# A minibinder for 4-hydroxy-4-methyl-2-oxoglutarate aldolase

The target is 4-hydroxy-4-methyl-2-oxoglutarate aldolase from Gammaproteobacteria.

Target sequence: MNTPDISDHYPNLPYLNGFISYGQIHRLAGELQTVYCPDDNSKVKSLLQSNGTGKVLFIDGQASNKVALLGDILATKAIKNNWLGIIVNGCVRDVEILRELPLCIFALGACPKKSSKKDRGEVGIPLKIQGININNGYWAYGDLNGILISKNELSF

Starting binder: FRLKETPEGNEIETSLSRLQWRTKQVLEAKPSKENEEEMEQVLSDGADLLKKYEAWYAKMEAKANQ

Predicted structure:
Amino acid sequence: MNTPDISDHYPNLPYLNGFISYGQIHRLAGELQTVYCPDDNSKVKSLLQSNGTGKVLFIDGQASNKVALLGDILATKAIKNNWLGIIVNGCVRDVEILRELPLCIFALGACPKKSSKKDRGEVGIPLKIQGININNGYWAYGDLNGILISKNELSF
Amino acid sequence: FRLKETPEGNEIETSLSRLQWRTKQVLEAKPSKENEEEMEQVLSDGADLLKKYEAWYAKMEAKANQ
């Protein structure tokens, strides 16, 4: 069931727009691990090196276009640690490599500059994205149409 | 039956894509003990994935016959 069909069944679900698919896989569904990243992806690195089975990483870079929060090395780690997908409220890099990776990656754009590595950010805090509250443990359903957010896993 | 019709089918499809990618990495790398061990793991995971596909297919057949 794609996101338009889910939205028709659950018409009150909040949604996010403007995300572009960068990975080879264009669809994700899973429980969210949230992380706040102020132009510093140290916490992203820590999380993607851990077991991601059943999870989607939601990276809040505050829609910054000043740095990339994800590149090919971290995306490869996500695959090796069984992450279902990654959503970046911000930018990525190495896009010619990302497109060949068997991982779903959504982001707002590309940026060639790497982020700071000063161990800034916070794991698991509540986020506010495009006016929508997104808590750790919520669920995301995403494809090329957009990303639906739900407090709980949906029934189909 | 198409894998994309169900969440379990989508997970099988992702696993197939990742297995393909791992196979390509193994075949393009120079011989090493690590590469030989990864090749063996790829073959083992492929056999497990085939079992998952067969179980999924049986569920889809049972559902279609209800």

All structures and binding effects described here are computed predictions, with no experiments behind them.

## The first helix and the loop before it

What does R18->D do in the binder's first helix? Predicted affinity falls sharply. In the starting design, our first template, R18 lies against the target's I79 and P102 and hydrogen-bonds to the backbone of its W83 and P102. The mutant cannot be placed reliably on the target, probably because aspartate is short and cannot donate those bonds.

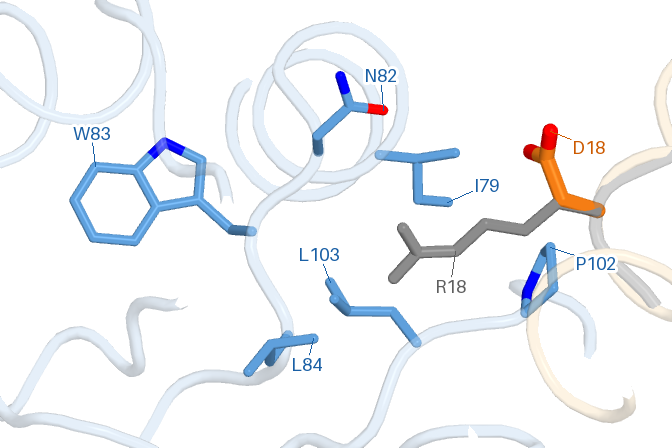
R18->D overlaid on the template's pose, with the old side chain gray, the new one orange and target residues, including I79, W83 and P102, blue. Only one of the repeated predictions is pictured each time, with dashes for its possible hydrogen bonds; only those that persist from model to model count as bonds in the text.

How does the hydrophobic pair N10->L/R18->F fare? It ranks far below the template, again without a dependable binding position. Phenylalanine cannot reproduce R18's hydrogen bonds, a plausible cause, though this mutant does not separate the two mutations.

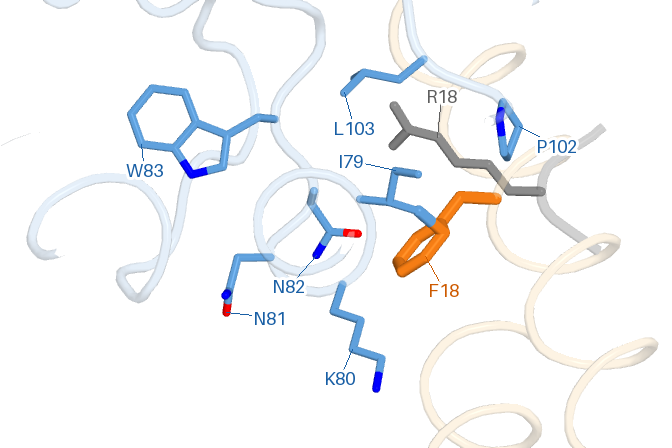
R18->F near target residues I79, W83 and P102.

What if the same leucine comes with a loop mutation, in K4->G/N10->L? Predicted affinity rises greatly, and this mutant becomes the template. N10 only grazed the target's R27, whereas L10 rests against both R27 and L28. In the loop, K4's packing against R27 gives way to a backbone hydrogen bond from G4, and the binder's P7 now meets target A29. Leucine seems well matched to another leucine and the hydrocarbon stem of an arginine, but either mutation could drive the gain.

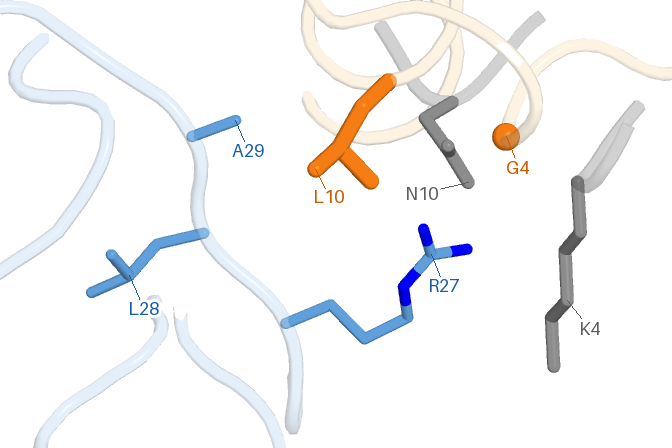
K4->G/N10->L beside target residues R27, L28 and A29.

Is there room for a positive charge here, with L10->K? The mutant ranks much lower. Lysine trades leucine's packing for a charge close to the target's R27, which likely repels it. The binder shifts: its W21 gains contact with target T76, but G4 loses its hydrogen bond and P7 leaves target A29 and F156.

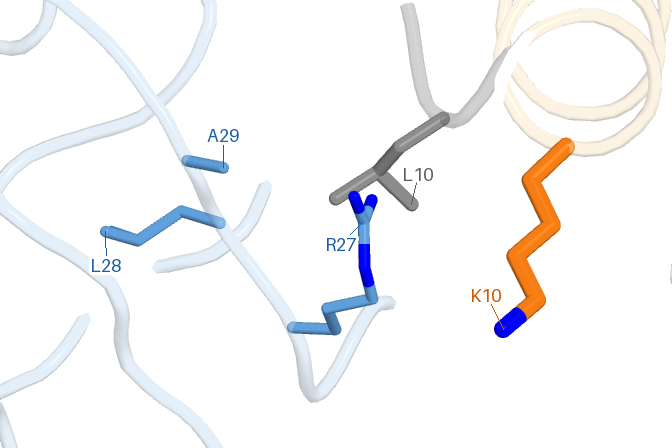
L10->K beside target residues R27, L28 and A29.

And what about L10->M? Predicted affinity is essentially unchanged, so the template keeps leucine. Methionine preserves the contacts with target R27 and L28 and also reaches M1 and A29. Nonpolar character appears to matter more here than extra reach.

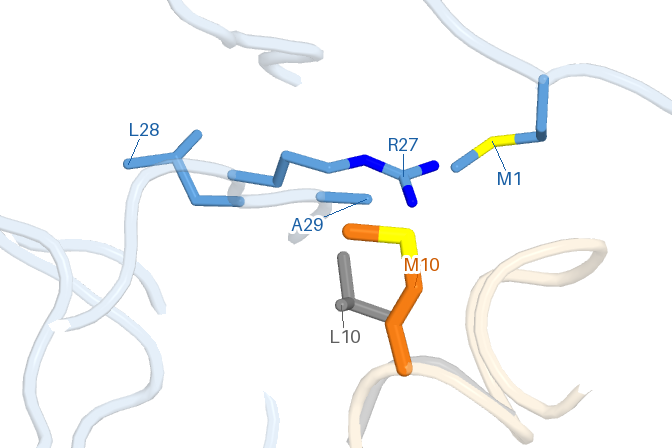
L10->M among target residues M1, R27, L28 and A29.

Do acidic side chains suit this region, as in E5->D/L10->E? Predicted affinity drops steeply. E10 forms a salt bridge with target R27, but leucine's packing disappears, along with the G4 and P7 contacts that L10->K also lost. In the loop, D5 gives up E5's faint touch on target M1 and F156. The mutations are not isolated, but a charge pair seems a poor substitute for the nonpolar fit.

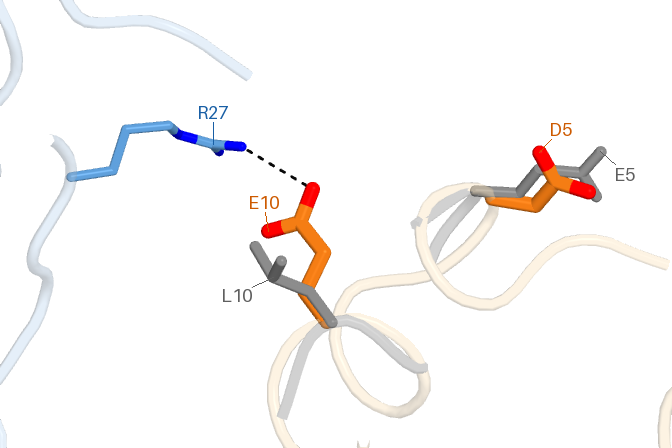
E5->D/L10->E with target R27, the old binder overlaid on the new pose.

## Around the target's I79 and P102

What happens when position 18 turns neutral with R18->Q? The mutant ranks higher and takes over as the template. Glutamine still lies against target I79 and P102 and still hydrogen-bonds to the backbone of W83 and P102, so this site apparently needs a donor more than a charge. Other adjustments may contribute: the binder's T14 and W21 gain target L84 and T76 respectively, while P7 exchanges target A29 for Y141.

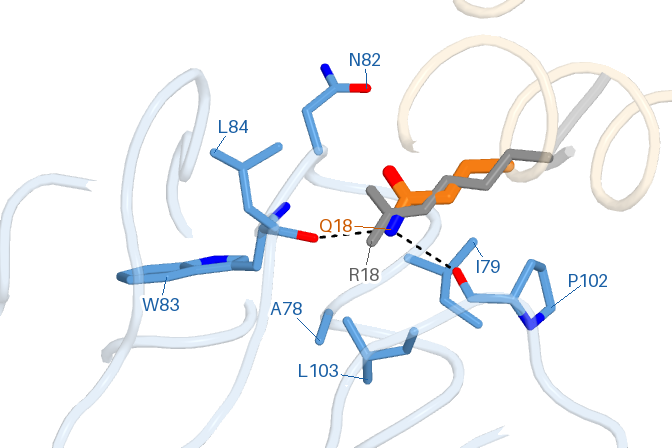
R18->Q among target residues I79, W83, L84 and P102.

Can this stretch of helix go nonpolar, with Q18->V/R22->M? There is a large fall in predicted affinity. V18 keeps the packing against target I79 and P102 but loses the hydrogen bonds. R22 had leaned on target I79 and K80 while bonding to N82 and the K80 backbone; M22 merely brushes K80. The binder's D45 also loses its bond to N82. Stripping donors from both positions is the likely cost.

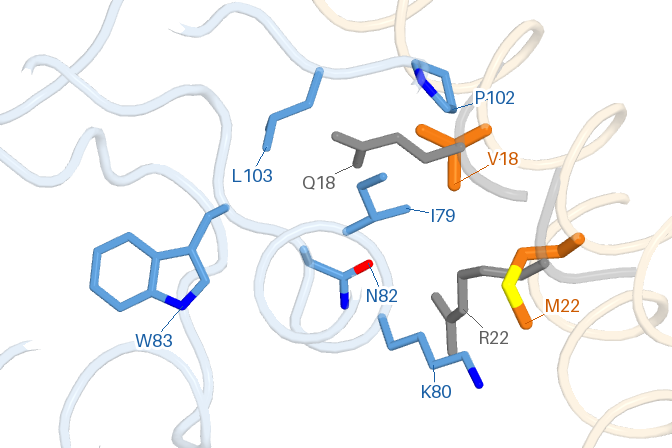
Q18->V/R22->M near target residues I79, K80, N82 and P102.

Where does the charged pair L10->K/R22->E land? Far below the template, with no trustworthy model of the complex. L10->K was already very costly alone. Glutamate cannot donate R22's hydrogen bonds and may add to the damage, but its share is unknown.

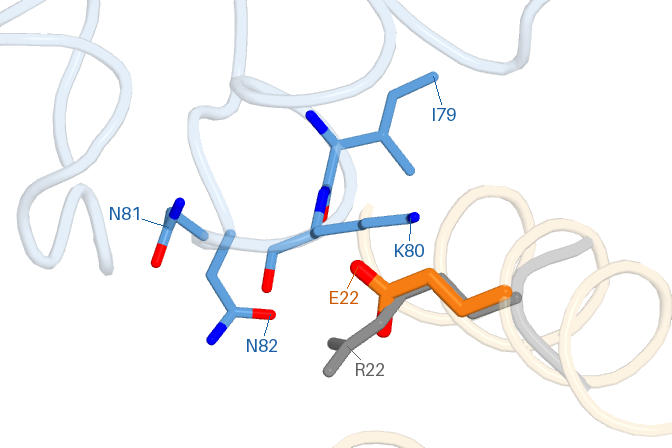
R22->E overlaid on the template's pose, near target residues I79, K80 and N82.

## Contacts from both helices

Does K63->R, near the end of the binder's second helix, matter? The ranking hardly moves, and K63 stays. Lysine only skims target F156, and arginine finds no lasting partner, as might be expected at the edge of an interface. Binder P7 regains target A29 without evident benefit.

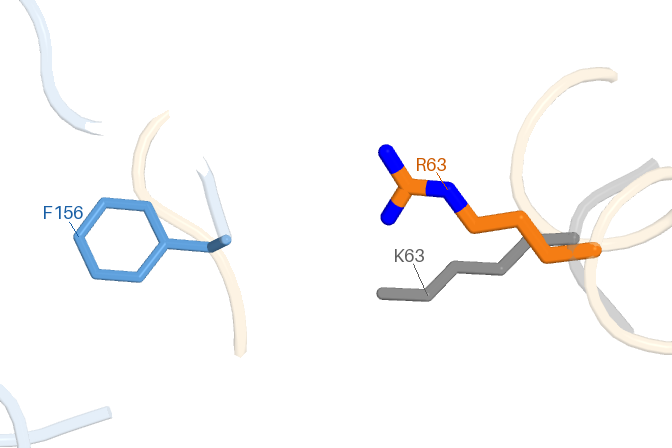
K63->R near target F156.

Back on the first helix, what does Q18->L/W21->Y do? Predicted affinity falls. L18 touches target I79 and N82 but gives up P102 and the backbone hydrogen bonds. The smaller ring of Y21 keeps target I79, L101 and P102 but misses T76. Binder T14 also loses target I25, while K63 gains a bond to the target's F156 backbone. Lost bonding at 18 and reduced coverage at 21 could both be responsible.

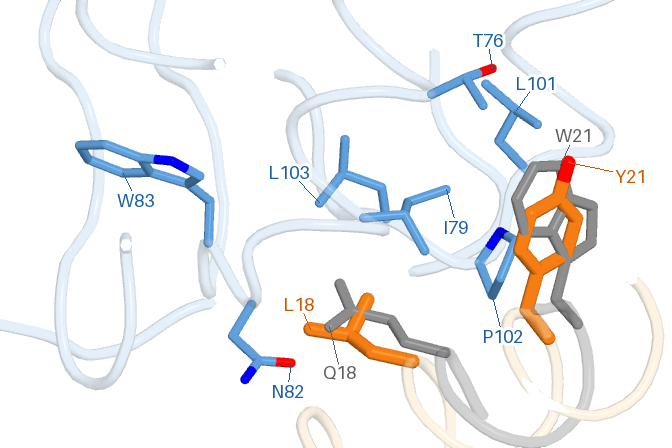
Q18->L/W21->Y among target residues T76, I79, L101 and P102.

How does the second helix respond to E38->Y/E54->R? This mutant ranks lower. Y38 sits against target K80 just as E38 did, and position 54 has no persistent contact in either form. The binder's R22, however, loses its bond to the K80 backbone. That indirect change may matter, since contacts at the mutated sites do not explain the fall.

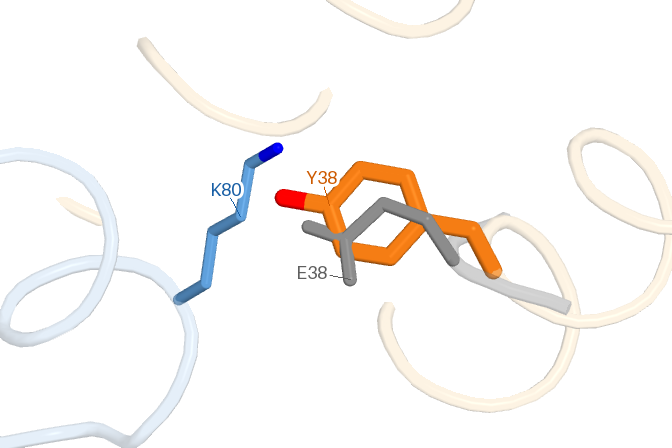
E38->Y beside target K80.

What comes of adding bulk with E11->W/K63->W? Predicted affinity stays about level, and neither mutation is kept. On the first helix, W11 retains E11's contact with target L84 and extends to T53 and G54, while W63 has no stable hold on the target. Covering more surface seems to earn little here.

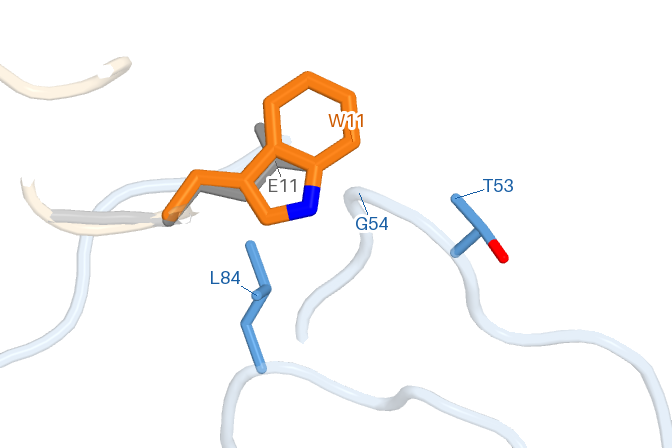
E11->W near target residues T53, G54 and L84.

What about D45->M, midway along the second helix? It ranks alongside the template, which keeps D45. A hydrogen bond to target N82 dwindles to a glancing contact, while binder K63 picks up a bond to the target's F156 backbone. Either D45's bond is worth little or the new one offsets its loss.

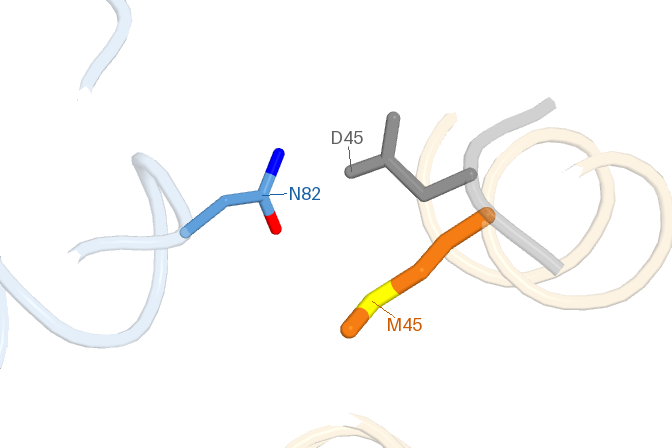
D45->M beside target N82.

How does one mutation on each helix, E11->S/Q41->K, compare? Predicted affinity rises, and both go into the template. S11 touches target L84 as E11 did. Q41 had no consistent partner, but K41 hydrogen-bonds to the backbone of target K80. That bond is an appealing explanation, although removing the charge at position 11 could also help.

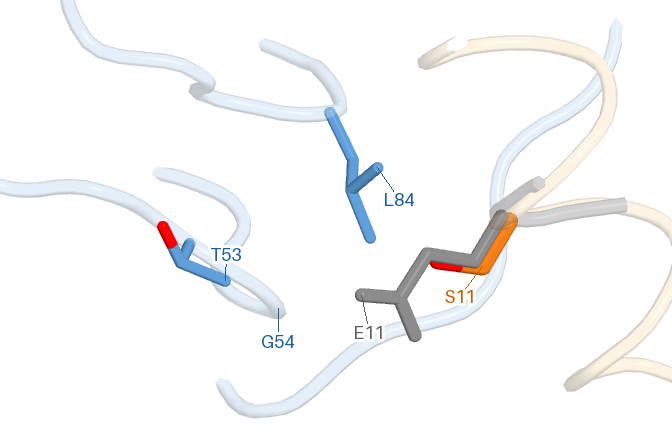
E11->S near target residues T53, G54 and L84.

## From the target's A29 strand to its K80 helix

What is the effect of S11->R/R22->F? The mutant ranks about the same and is not carried forward. R11 keeps target L84, lies against A29, bonds to its backbone and forms a salt bridge with E153. F22 retains only the packing against target K80, while binder E38 gains a salt bridge to K80 and binder K41 a bond to target N82. These additions may balance the loss of R22's hydrogen bonds.

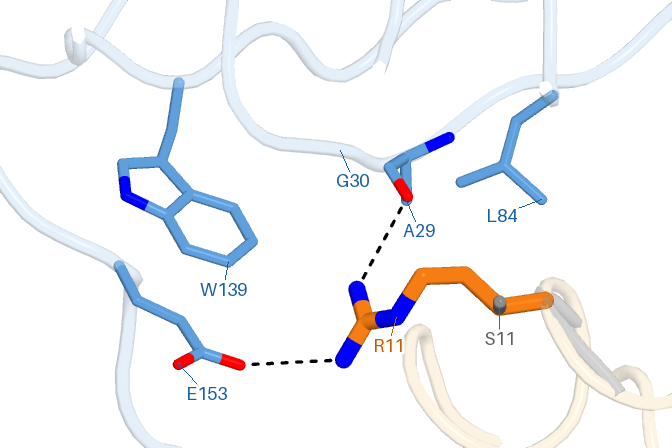
S11->R among target residues A29, L84 and E153.

And two aromatic rings on the first helix, P7->W/R22->Y? Predicted affinity goes down. Where P7 met target Y141 and F156, W7 also spreads over L28, A29 and the target's N-terminus, bonding to the M1 backbone. Y22 keeps target K80 but loses I79 and arginine's hydrogen bonds. Those losses may outweigh the added surface, or proline's rigidity may be valuable at the start of the helix.

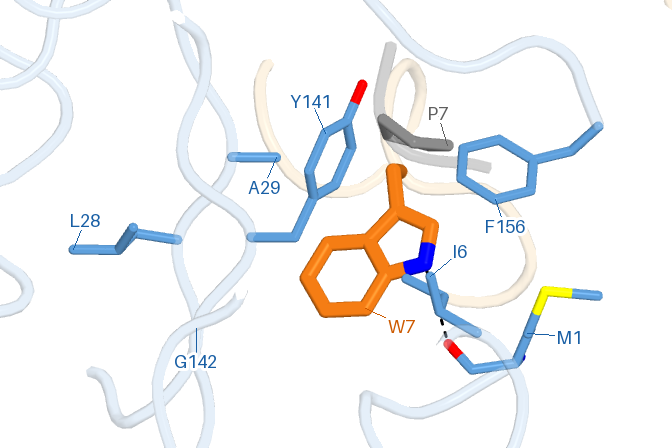
P7->W among target residues M1, L28, A29, Y141 and F156.

What does shrinking one side chain with W21->V do? The mutant ranks lower. Tryptophan spans the target's T76, I79, L101 and P102, whereas valine reaches only P102. Both side chains are hydrophobic, so this patch seems to reward the breadth of the ring.

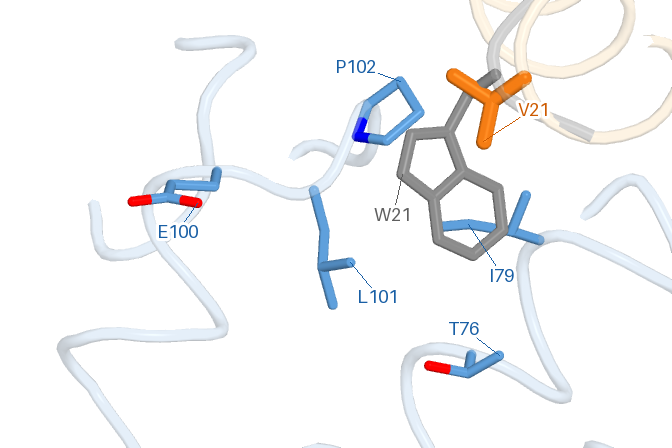
W21->V near target residues T76, I79, L101 and P102.

Can an arginine move between helices, as in R22->A/K41->R? Predicted affinity falls a long way. Neither A22 nor R41 keeps a steady contact, so the bonds these positions made to target K80 and N82 vanish, and binder E38 comes away from K80 too. Alanine is presumably too short, and arginine at 41 does not stand in for either original residue.

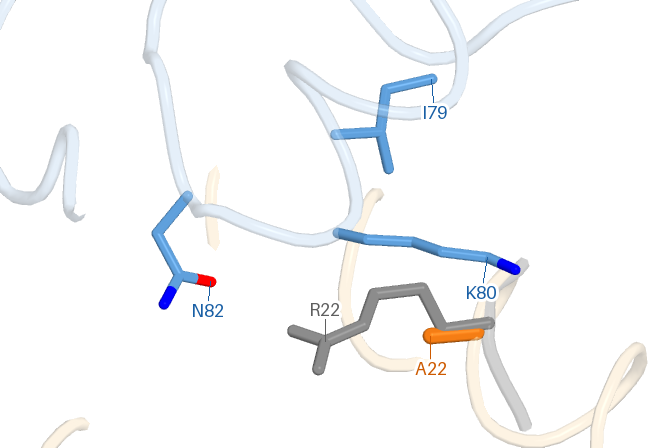
R22->A near target residues I79, K80 and N82.

## What this target wants from a binder

The highest-ranked design carries K4->G/N10->L/E11->S/R18->Q/Q41->K. Its predicted affinity is far above that of the start, and its interface is modeled with confidence.

Final binder: FRLGETPEGLSIETSLSQLQWRTKQVLEAKPSKENEEEMEKVLSDGADLLKKYEAWYAKMEAKANQ

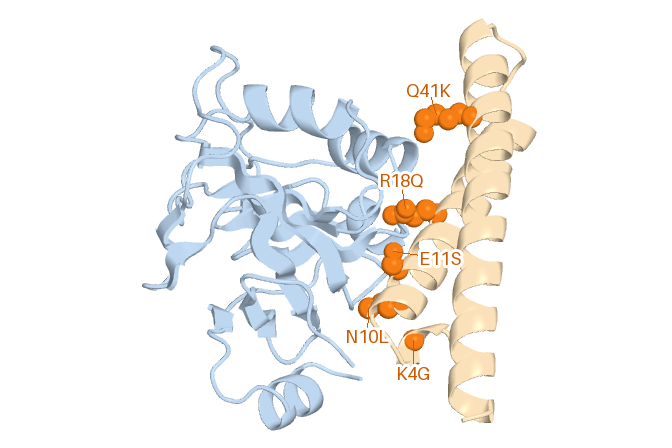
The final complex, with the target pale blue, the binder pale orange and side chains that differ from the start as orange spheres.

The predictions favor two nonpolar anchors on the binder's first helix: leucine or methionine at 10, against target R27 and L28, and a broad tryptophan at 21, over target T76, I79, L101 and P102. The binder's G4 backbone, P7 and T14 supply supporting contacts.

They also favor hydrogen-bond donors facing exposed target backbone. At binder position 18, glutamine outranks arginine while keeping the bonds to target W83 and P102. Binder R22 and K41 both engage the backbone of target K80, though neither is tested alone, and K41's gain comes together with S11.

The models argue against a charge of either sign at 10, an acidic or nonpolar residue at 18, and a small one at 21. Mutants that replace R22 rank lower, except when R11 adds contacts elsewhere. Positions 11, 45 and 63 look more tolerant, and touching more of the target does not by itself raise predicted affinity.